The starting design was a 71-residue helical minibinder directed at RNA polymerase subunit sigma-24 from Pedobacter yulinensis. All structures and binding outcomes described here were computed; none came from experiment.

Target sequence: MHRGYWHSSPAGEEKWPHILERYNHLMMEEYAPVRALNRAYVYARVHGYSAGIEEAEKLRLSENHHYHGLLAELYSKSDMQKALFHCAEAIKLCKSAVARNLLQARLESLRFSANSNS

Starting binder sequence: SPGRPYNILDAFDFLAGFYGAIDASRGNPEARERLLELLRDYFAESEAAKSGAELRRIRESYRRKIREVMA

The predicted pose of the binder on its target:
Amino acid sequence: MHRGYWHSSPAGEEKWPHILERYNHLMMEEYAPVRALNRAYVYARVHGYSAGIEEAEKLRLSENHHYHGLLAELYSKSDMQKALFHCAEAIKLCKSAVARNLLQARLESLRFSANSNS
Amino acid sequence: SPGRPYNILDAFDFLAGFYGAIDASRGNPEARERLLELLRDYFAESEAAKSGAELRRIRESYRRKIREVMA
């Protein structure tokens, strides 16, 4: 059984370097925007959200709502204005009504946090 | 769990494991092909999902299917 993919570890964070190594091997198989975005997320878990943001932005997937959704979450602790911008872009680009409704609820939550902290 | 707010990072956590399983199957072409089929099915099913709770149920179902392929 390949426990390193979903099993818990004592610290919960020790799995992320192993996952990143596997993504580096996957780069040779098939390019897909979703896989590249997932690598940037795993990079964020290994090297911190600031580093992950840099990796994601290099992809320049500005017409992809998953790209914007990822950046909204990665920015949410360090740059609320960028988090709000990206969340709004994800909503604008999203084609699924369910995903759009969920993103809209997230945007309102981020706006509430921004106003409560001002 | 039902009622937990949607978090887009949950999707990324799930996909990190999915792609990790695909990489781990590189020496087994039949398992790798099955996992790639499951990934396509997951994207189709998750796109059609009608709620965050349904998305979580779909992910749990696919975690089980992946484990069965990798067993």

The binder lay against the target mainly through its first helix. Binder I8 and L9 met target E73, F12 nestled among target L37, N38, Y41 and L70, and D13 formed a salt bridge with target R45. Farther along, binder Y19 rested on target Y23 and R35, while F43, from the second helix, touched target V34. Each subsequent design changed the incumbent, meaning the best binder found up to that point.

Changing F to M at position 43 produced predicted binding equivalent to the incumbent's. Methionine touched target V34 just as phenylalanine had, suggesting that this contact did not require a ring. The change was not kept.

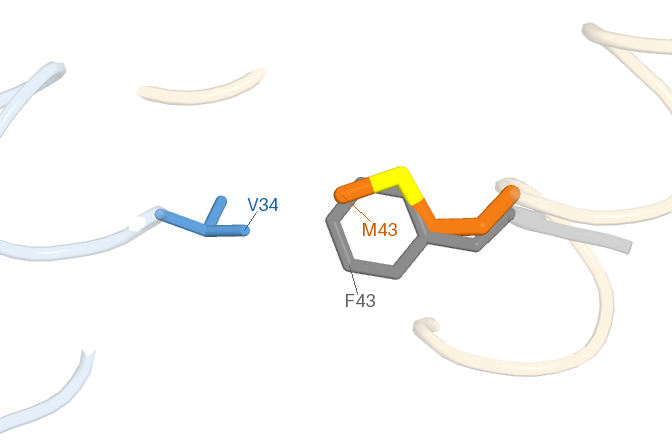
F to M at position 43 beside target V34, with the old side chain gray, the new one orange and target residues blue. Dashes in these pictures mark polar contacts in a single prediction; the description keeps to bonds found in a majority of the models.

For the binder carrying F to L at position 12, predicted association was strongly disfavored. The ring had lain among target L37, N38, Y41 and L70, and with leucine no reliable pose emerged. Leucine is also hydrophobic, but was probably too small to fill this site. F12 stayed.

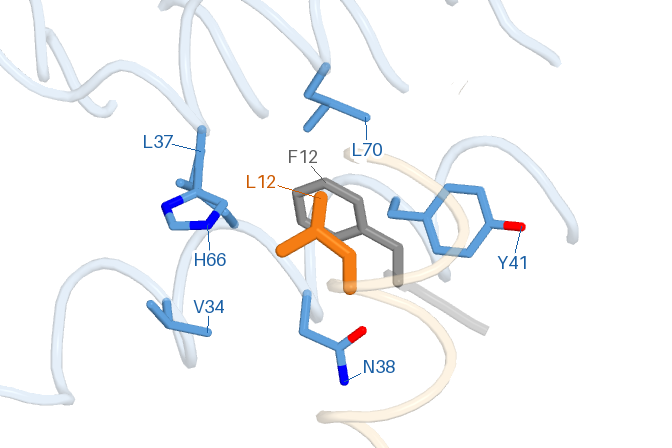
F to L at position 12, with target L37, N38, Y41 and L70.

Introducing Y to F at position 19 was expected to make binding much tighter. Tyrosine had rested on target Y23 and R35, whereas phenylalanine, in a shifted pose, packed against target Y31, V34, R35 and N38. Binder D23 gained a salt bridge to target R35, and binder L36 and L39 reached target Y31. Removing the hydroxyl plausibly let the ring settle where a polar group would have been costly to bury. This design became the incumbent.

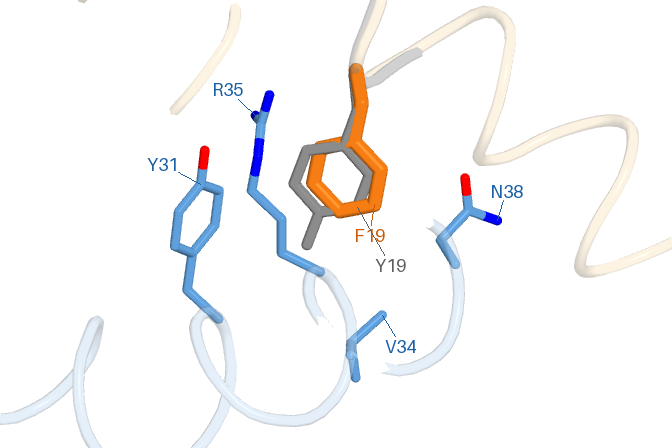
Y to F at position 19, with the old binder laid onto the new pose, beside target Y31, V34, R35 and N38.

The variant with F to R at position 19 showed a large loss in predicted affinity. The ring's packing on target Y31, V34, R35 and N38 gave way to a complex that could not be placed with confidence. A positive charge was probably ill suited to a partly nonpolar site beside target R35, and F19 was retained.

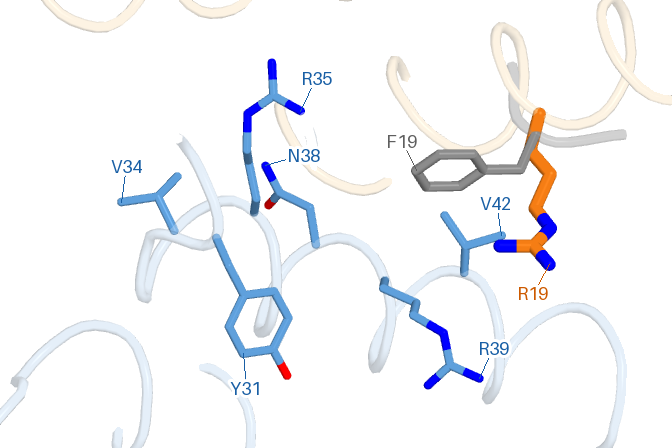
F to R at position 19, with target Y31, V34, R35, N38 and R39.

Following K to L at position 50, modelled binding was essentially unaltered. Although the pose shifted, both side chains only grazed target V98 from a binder loop, apparently too lightly for their chemistry to matter. The incumbent stood.

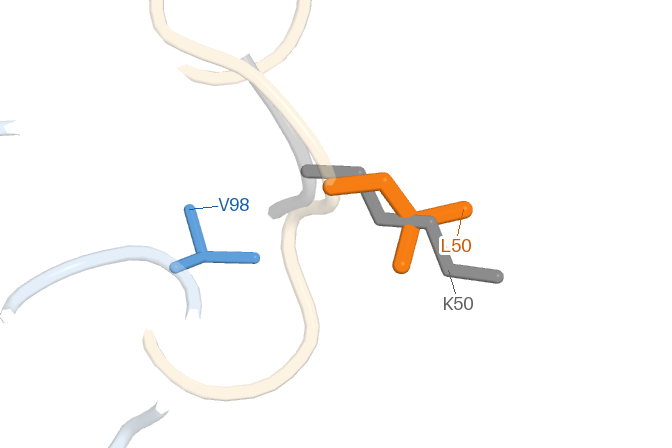
K to L at position 50, near target V98.

Changing E to R at position 37 produced tighter predicted binding. Glutamate had made no lasting target contact, and arginine merely brushed target M27, so direct contact explained little. The pose moved, however: binder I22 met target M28, and binder P29 packed on target L20 and made a backbone hydrogen bond to target N24, while binder F19 and L36 left target Y31. The benefit may have come from this reseating, and the design became the incumbent.

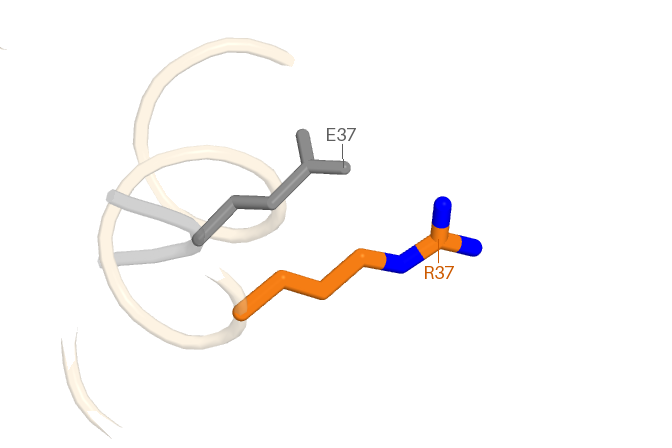
E to R at position 37, with no target residue close enough to draw.

For the binder carrying S to A at position 25, predicted association was disfavored. Neither residue steadily touched the target, yet binder P29 lost its hydrogen bond to target N24, and binder R32 no longer packed there. The serine hydroxyl may have helped shape the turn into the second helix. S25 was kept.

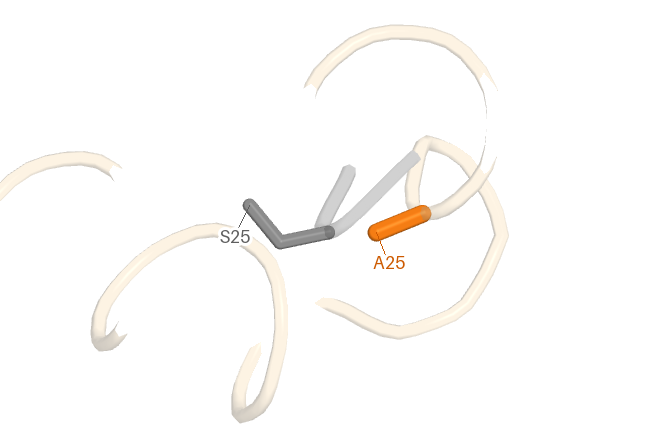
S to A at position 25, with no target residue within drawing range.

Introducing R to L at position 56 was expected to make no real difference to binding. This position in the third helix had no persistent target contact with either side chain, and the change was set aside.

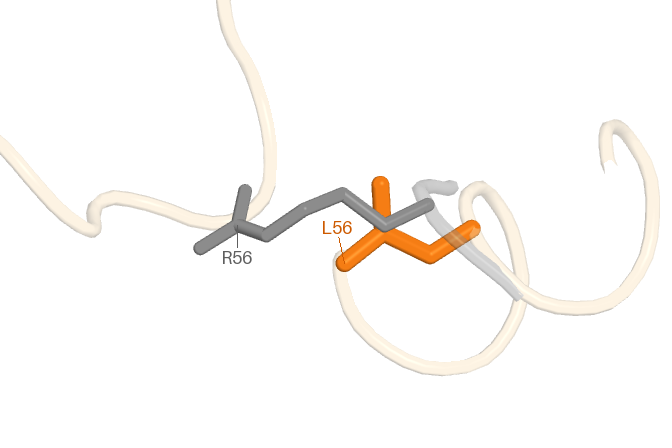
R to L at position 56, with no target residue near enough to show.

The variant with Y to F at position 6 showed no appreciable change in predicted affinity. Both rings packed on target L102 from the binder's opening loop, so the hydroxyl appeared to neither help nor hinder. The incumbent remained.

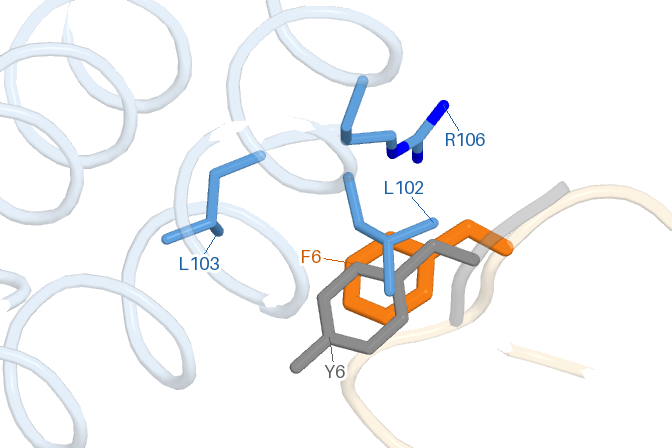
Y to F at position 6, with target L102, L103 and R106.

Following L to M at position 9, modelled binding was reduced. Methionine kept leucine's contacts with target Y41 and E73 and also reached target Y49. Far away, however, binder P29 and E33 left target L20, and the hydrogen bond from P29 to target N24 disappeared. The longer side chain may have gained locally while unsettling the other end of the interface. L9 stayed.

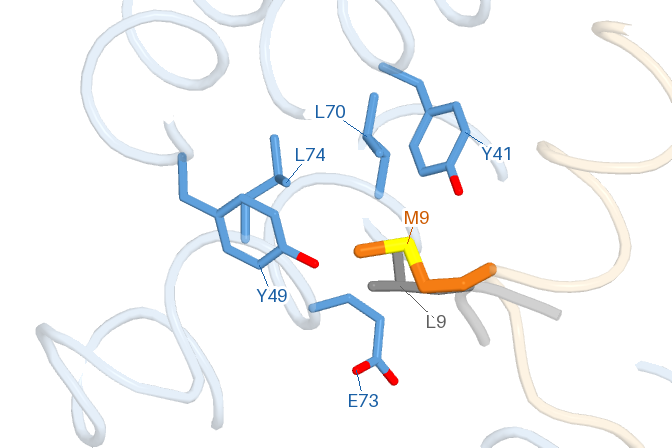
L to M at position 9, with target Y41, Y49, L70, E73 and L74.

Combining L to M at position 9 with L to N at position 39 produced much looser predicted binding. Methionine still met target Y41 and E73, but asparagine gave up leucine's packing on target Y31. The pose shifted, separating binder I8, I22 and P29 from target L103, M28 and L20, respectively. Since M9 alone had cost less, the polar residue at 39 probably deepened the loss. Neither change was kept.

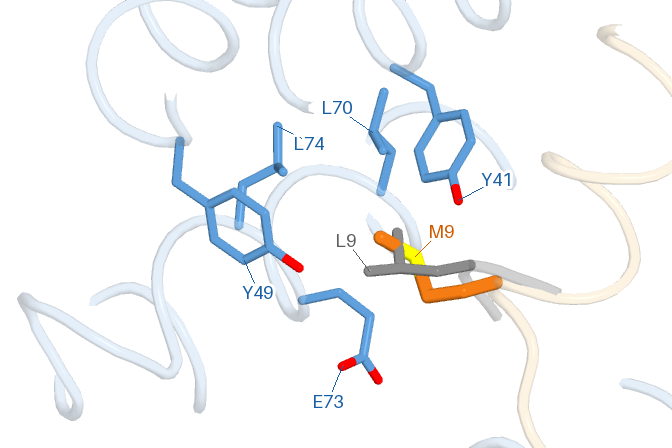
L to M at position 9 in the paired design, with target Y41, Y49, L70, E73 and L74.

For the binder carrying I to E at position 22 and G to L at position 52, predicted association was on par with the incumbent. Position 22 traded packing on target M28 for a salt bridge to target R35, and leucine pressed on target L102, which glycine had only skimmed. Binder F19 regained target Y31, but binder P29 and R32 lost their hold around target L20 and N24. Gains and losses may have cancelled, and the pair was not adopted.

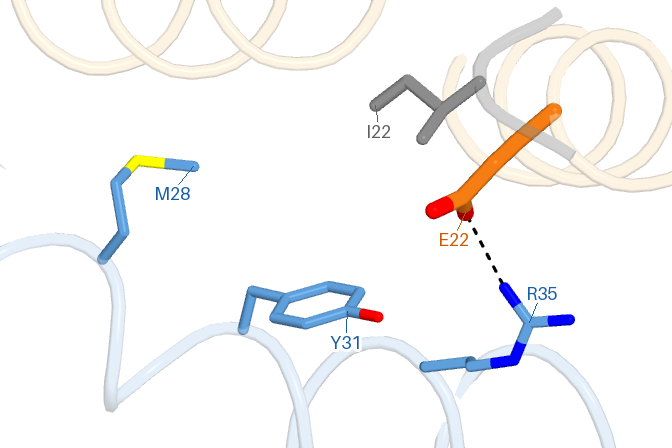
I to E at position 22, with target M28, Y31 and R35.

Introducing F to M at position 12 was expected to weaken binding. Methionine preserved contacts with target L37, N38 and Y41 but missed H66 and L70, which the incumbent's ring reached. The pose shifted, and binder A16 lost its backbone hydrogen bond to target N38. Together with the leucine result, this suggested a site that needed a broad aromatic side chain. F12 again stayed.

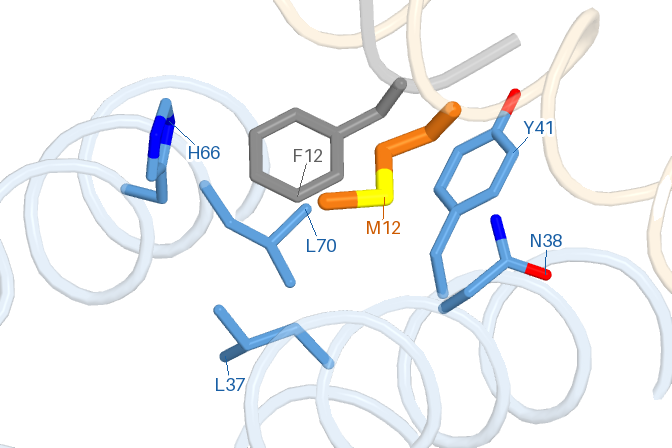
F to M at position 12, with target L37, N38, Y41, H66 and L70.

The variant with F to Y at position 43 showed about the same predicted affinity. Phenylalanine now lay on target Y31 and V34; tyrosine kept only Y31, which apparently sufficed. The incumbent was unchanged.

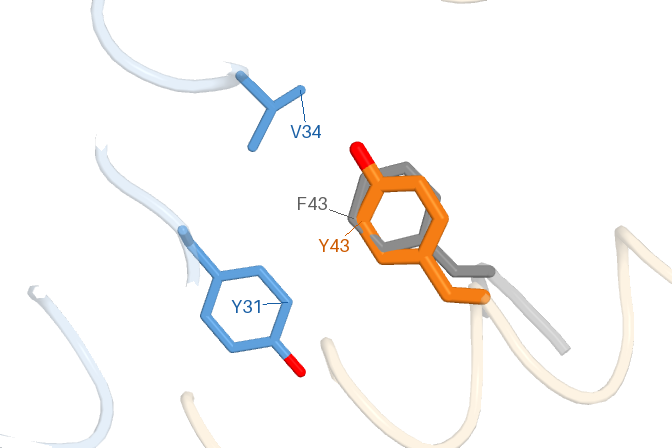
F to Y at position 43, with target Y31 and V34.

Following R to I at position 32 and K to L at position 50, modelled binding was greatly reduced. Binder R32 had packed on target N24 and K50 had grazed target V98, but the new design found no dependable pose. Because L50 had been neutral in an earlier incumbent, suspicion fell on I32, whose short, branched side chain may have fitted poorly against the polar N24. Both changes were dropped.

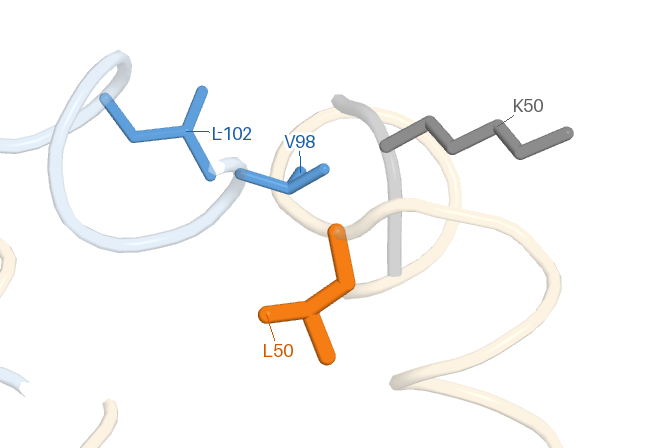
K to L at position 50, with the variant laid onto the earlier design's pose, near target V98 and L102.

Changing F to P at position 43 produced far looser predicted binding. Proline left target V34 and scarcely reached Y31. Contacts rearranged elsewhere, with binder I22 and P29 losing their target partners. As methionine and tyrosine had been tolerated, the likely trouble was proline's small reach and its tendency to disrupt a helix. F43 remained.

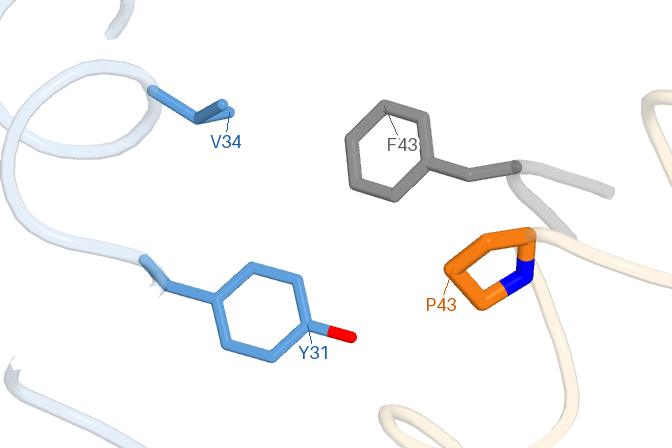
F to P at position 43, with target Y31 and V34.

For the binder carrying D to I at position 13, predicted association was disfavored. Isoleucine still packed on target Y41 but could supply neither aspartate's hydrogen bond to that residue nor its salt bridge to target R45. Nonpolar contact was apparently a poor substitute, and D13 was kept.

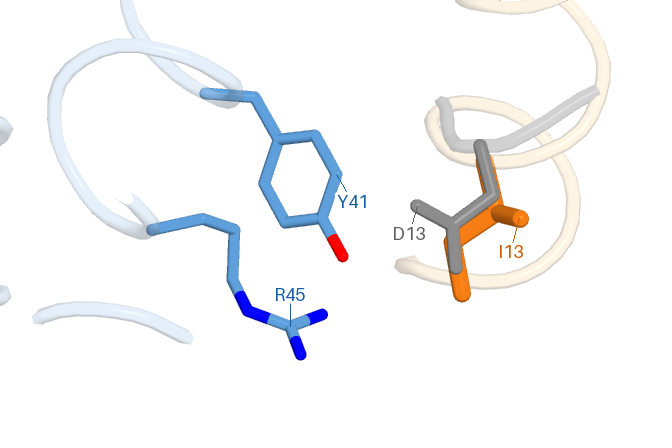
D to I at position 13, with target Y41 and R45.

Introducing R to Q at position 4 and L to R at position 39 was expected to make binding much weaker. Position 4 made no steady target contact in either form. At 39, packing on target Y31 was replaced by a positive charge near target R35, and the shifted pose cost binder I22 and P29 their contacts. Repulsion was a plausible cause, although neither change was tested alone. The incumbent stood.

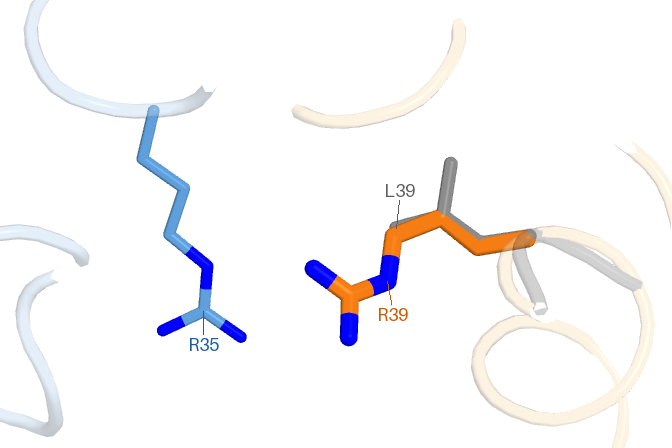
L to R at position 39, with the old binder laid onto the new pose, near target R35.

The variant with F to L at position 18 and E to F at position 33 showed a gain in predicted affinity. Position 18 had no lasting target contact before or after. At 33, glutamate had touched target L20, whereas phenylalanine covered both L20 and Y23. Broader nonpolar packing offered a reasonable explanation, but the two contributions were not separated. Both changes were kept.

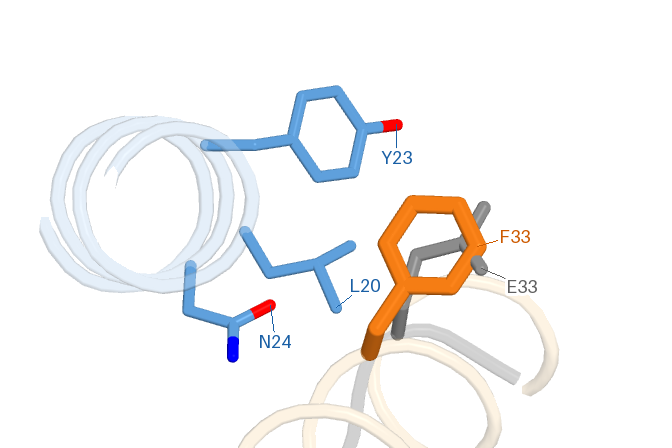
E to F at position 33, with target L20, Y23 and N24.

That design was the best overall. It carried L18, F19, F33 and R37, had a confidently modelled interface, and was predicted to bind far better than the starting design.

Final binder sequence: SPGRPYNILDAFDFLAGLFGAIDASRGNPEARFRLLRLLRDYFAESEAAKSGAELRRIRESYRRKIREVMA

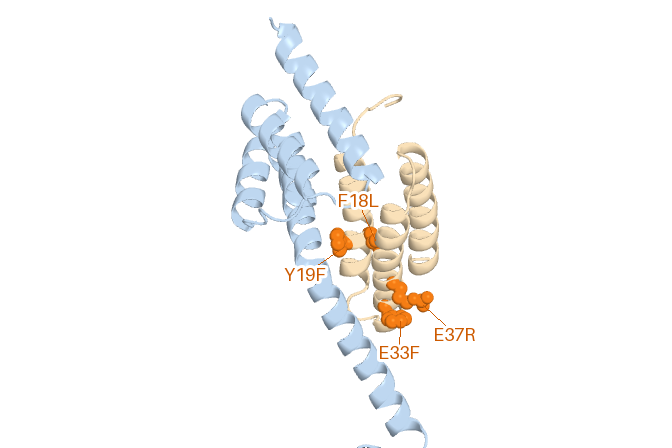
The final complex, with the target pale blue, the binder pale orange and side chains that differ from the start as orange spheres.

The predictions favored a binder anchored by phenylalanines at 12, among target L37, N38, Y41, H66 and L70, and at 19, against target V34, R35 and N38. They preferred leucine at 9 and aspartate at 13, which paired with target Y41 and R45. Along the second helix, they favored leucine at 39 on target Y31 and a large, uncharged side chain at 43, with F33 over target L20 and Y23 in the company of L18. S25, R37 and probably R32 appeared to support the seating of this helix around target L20 and N24, while the changes tried at 6, 50 and 56 mattered little. The changes to avoid, on these predictions, were a smaller or nonaromatic residue at 12, a hydroxyl or positive charge at 19, loss of the acid at 13, proline at 43 and, most likely, a polar or positive residue at 39.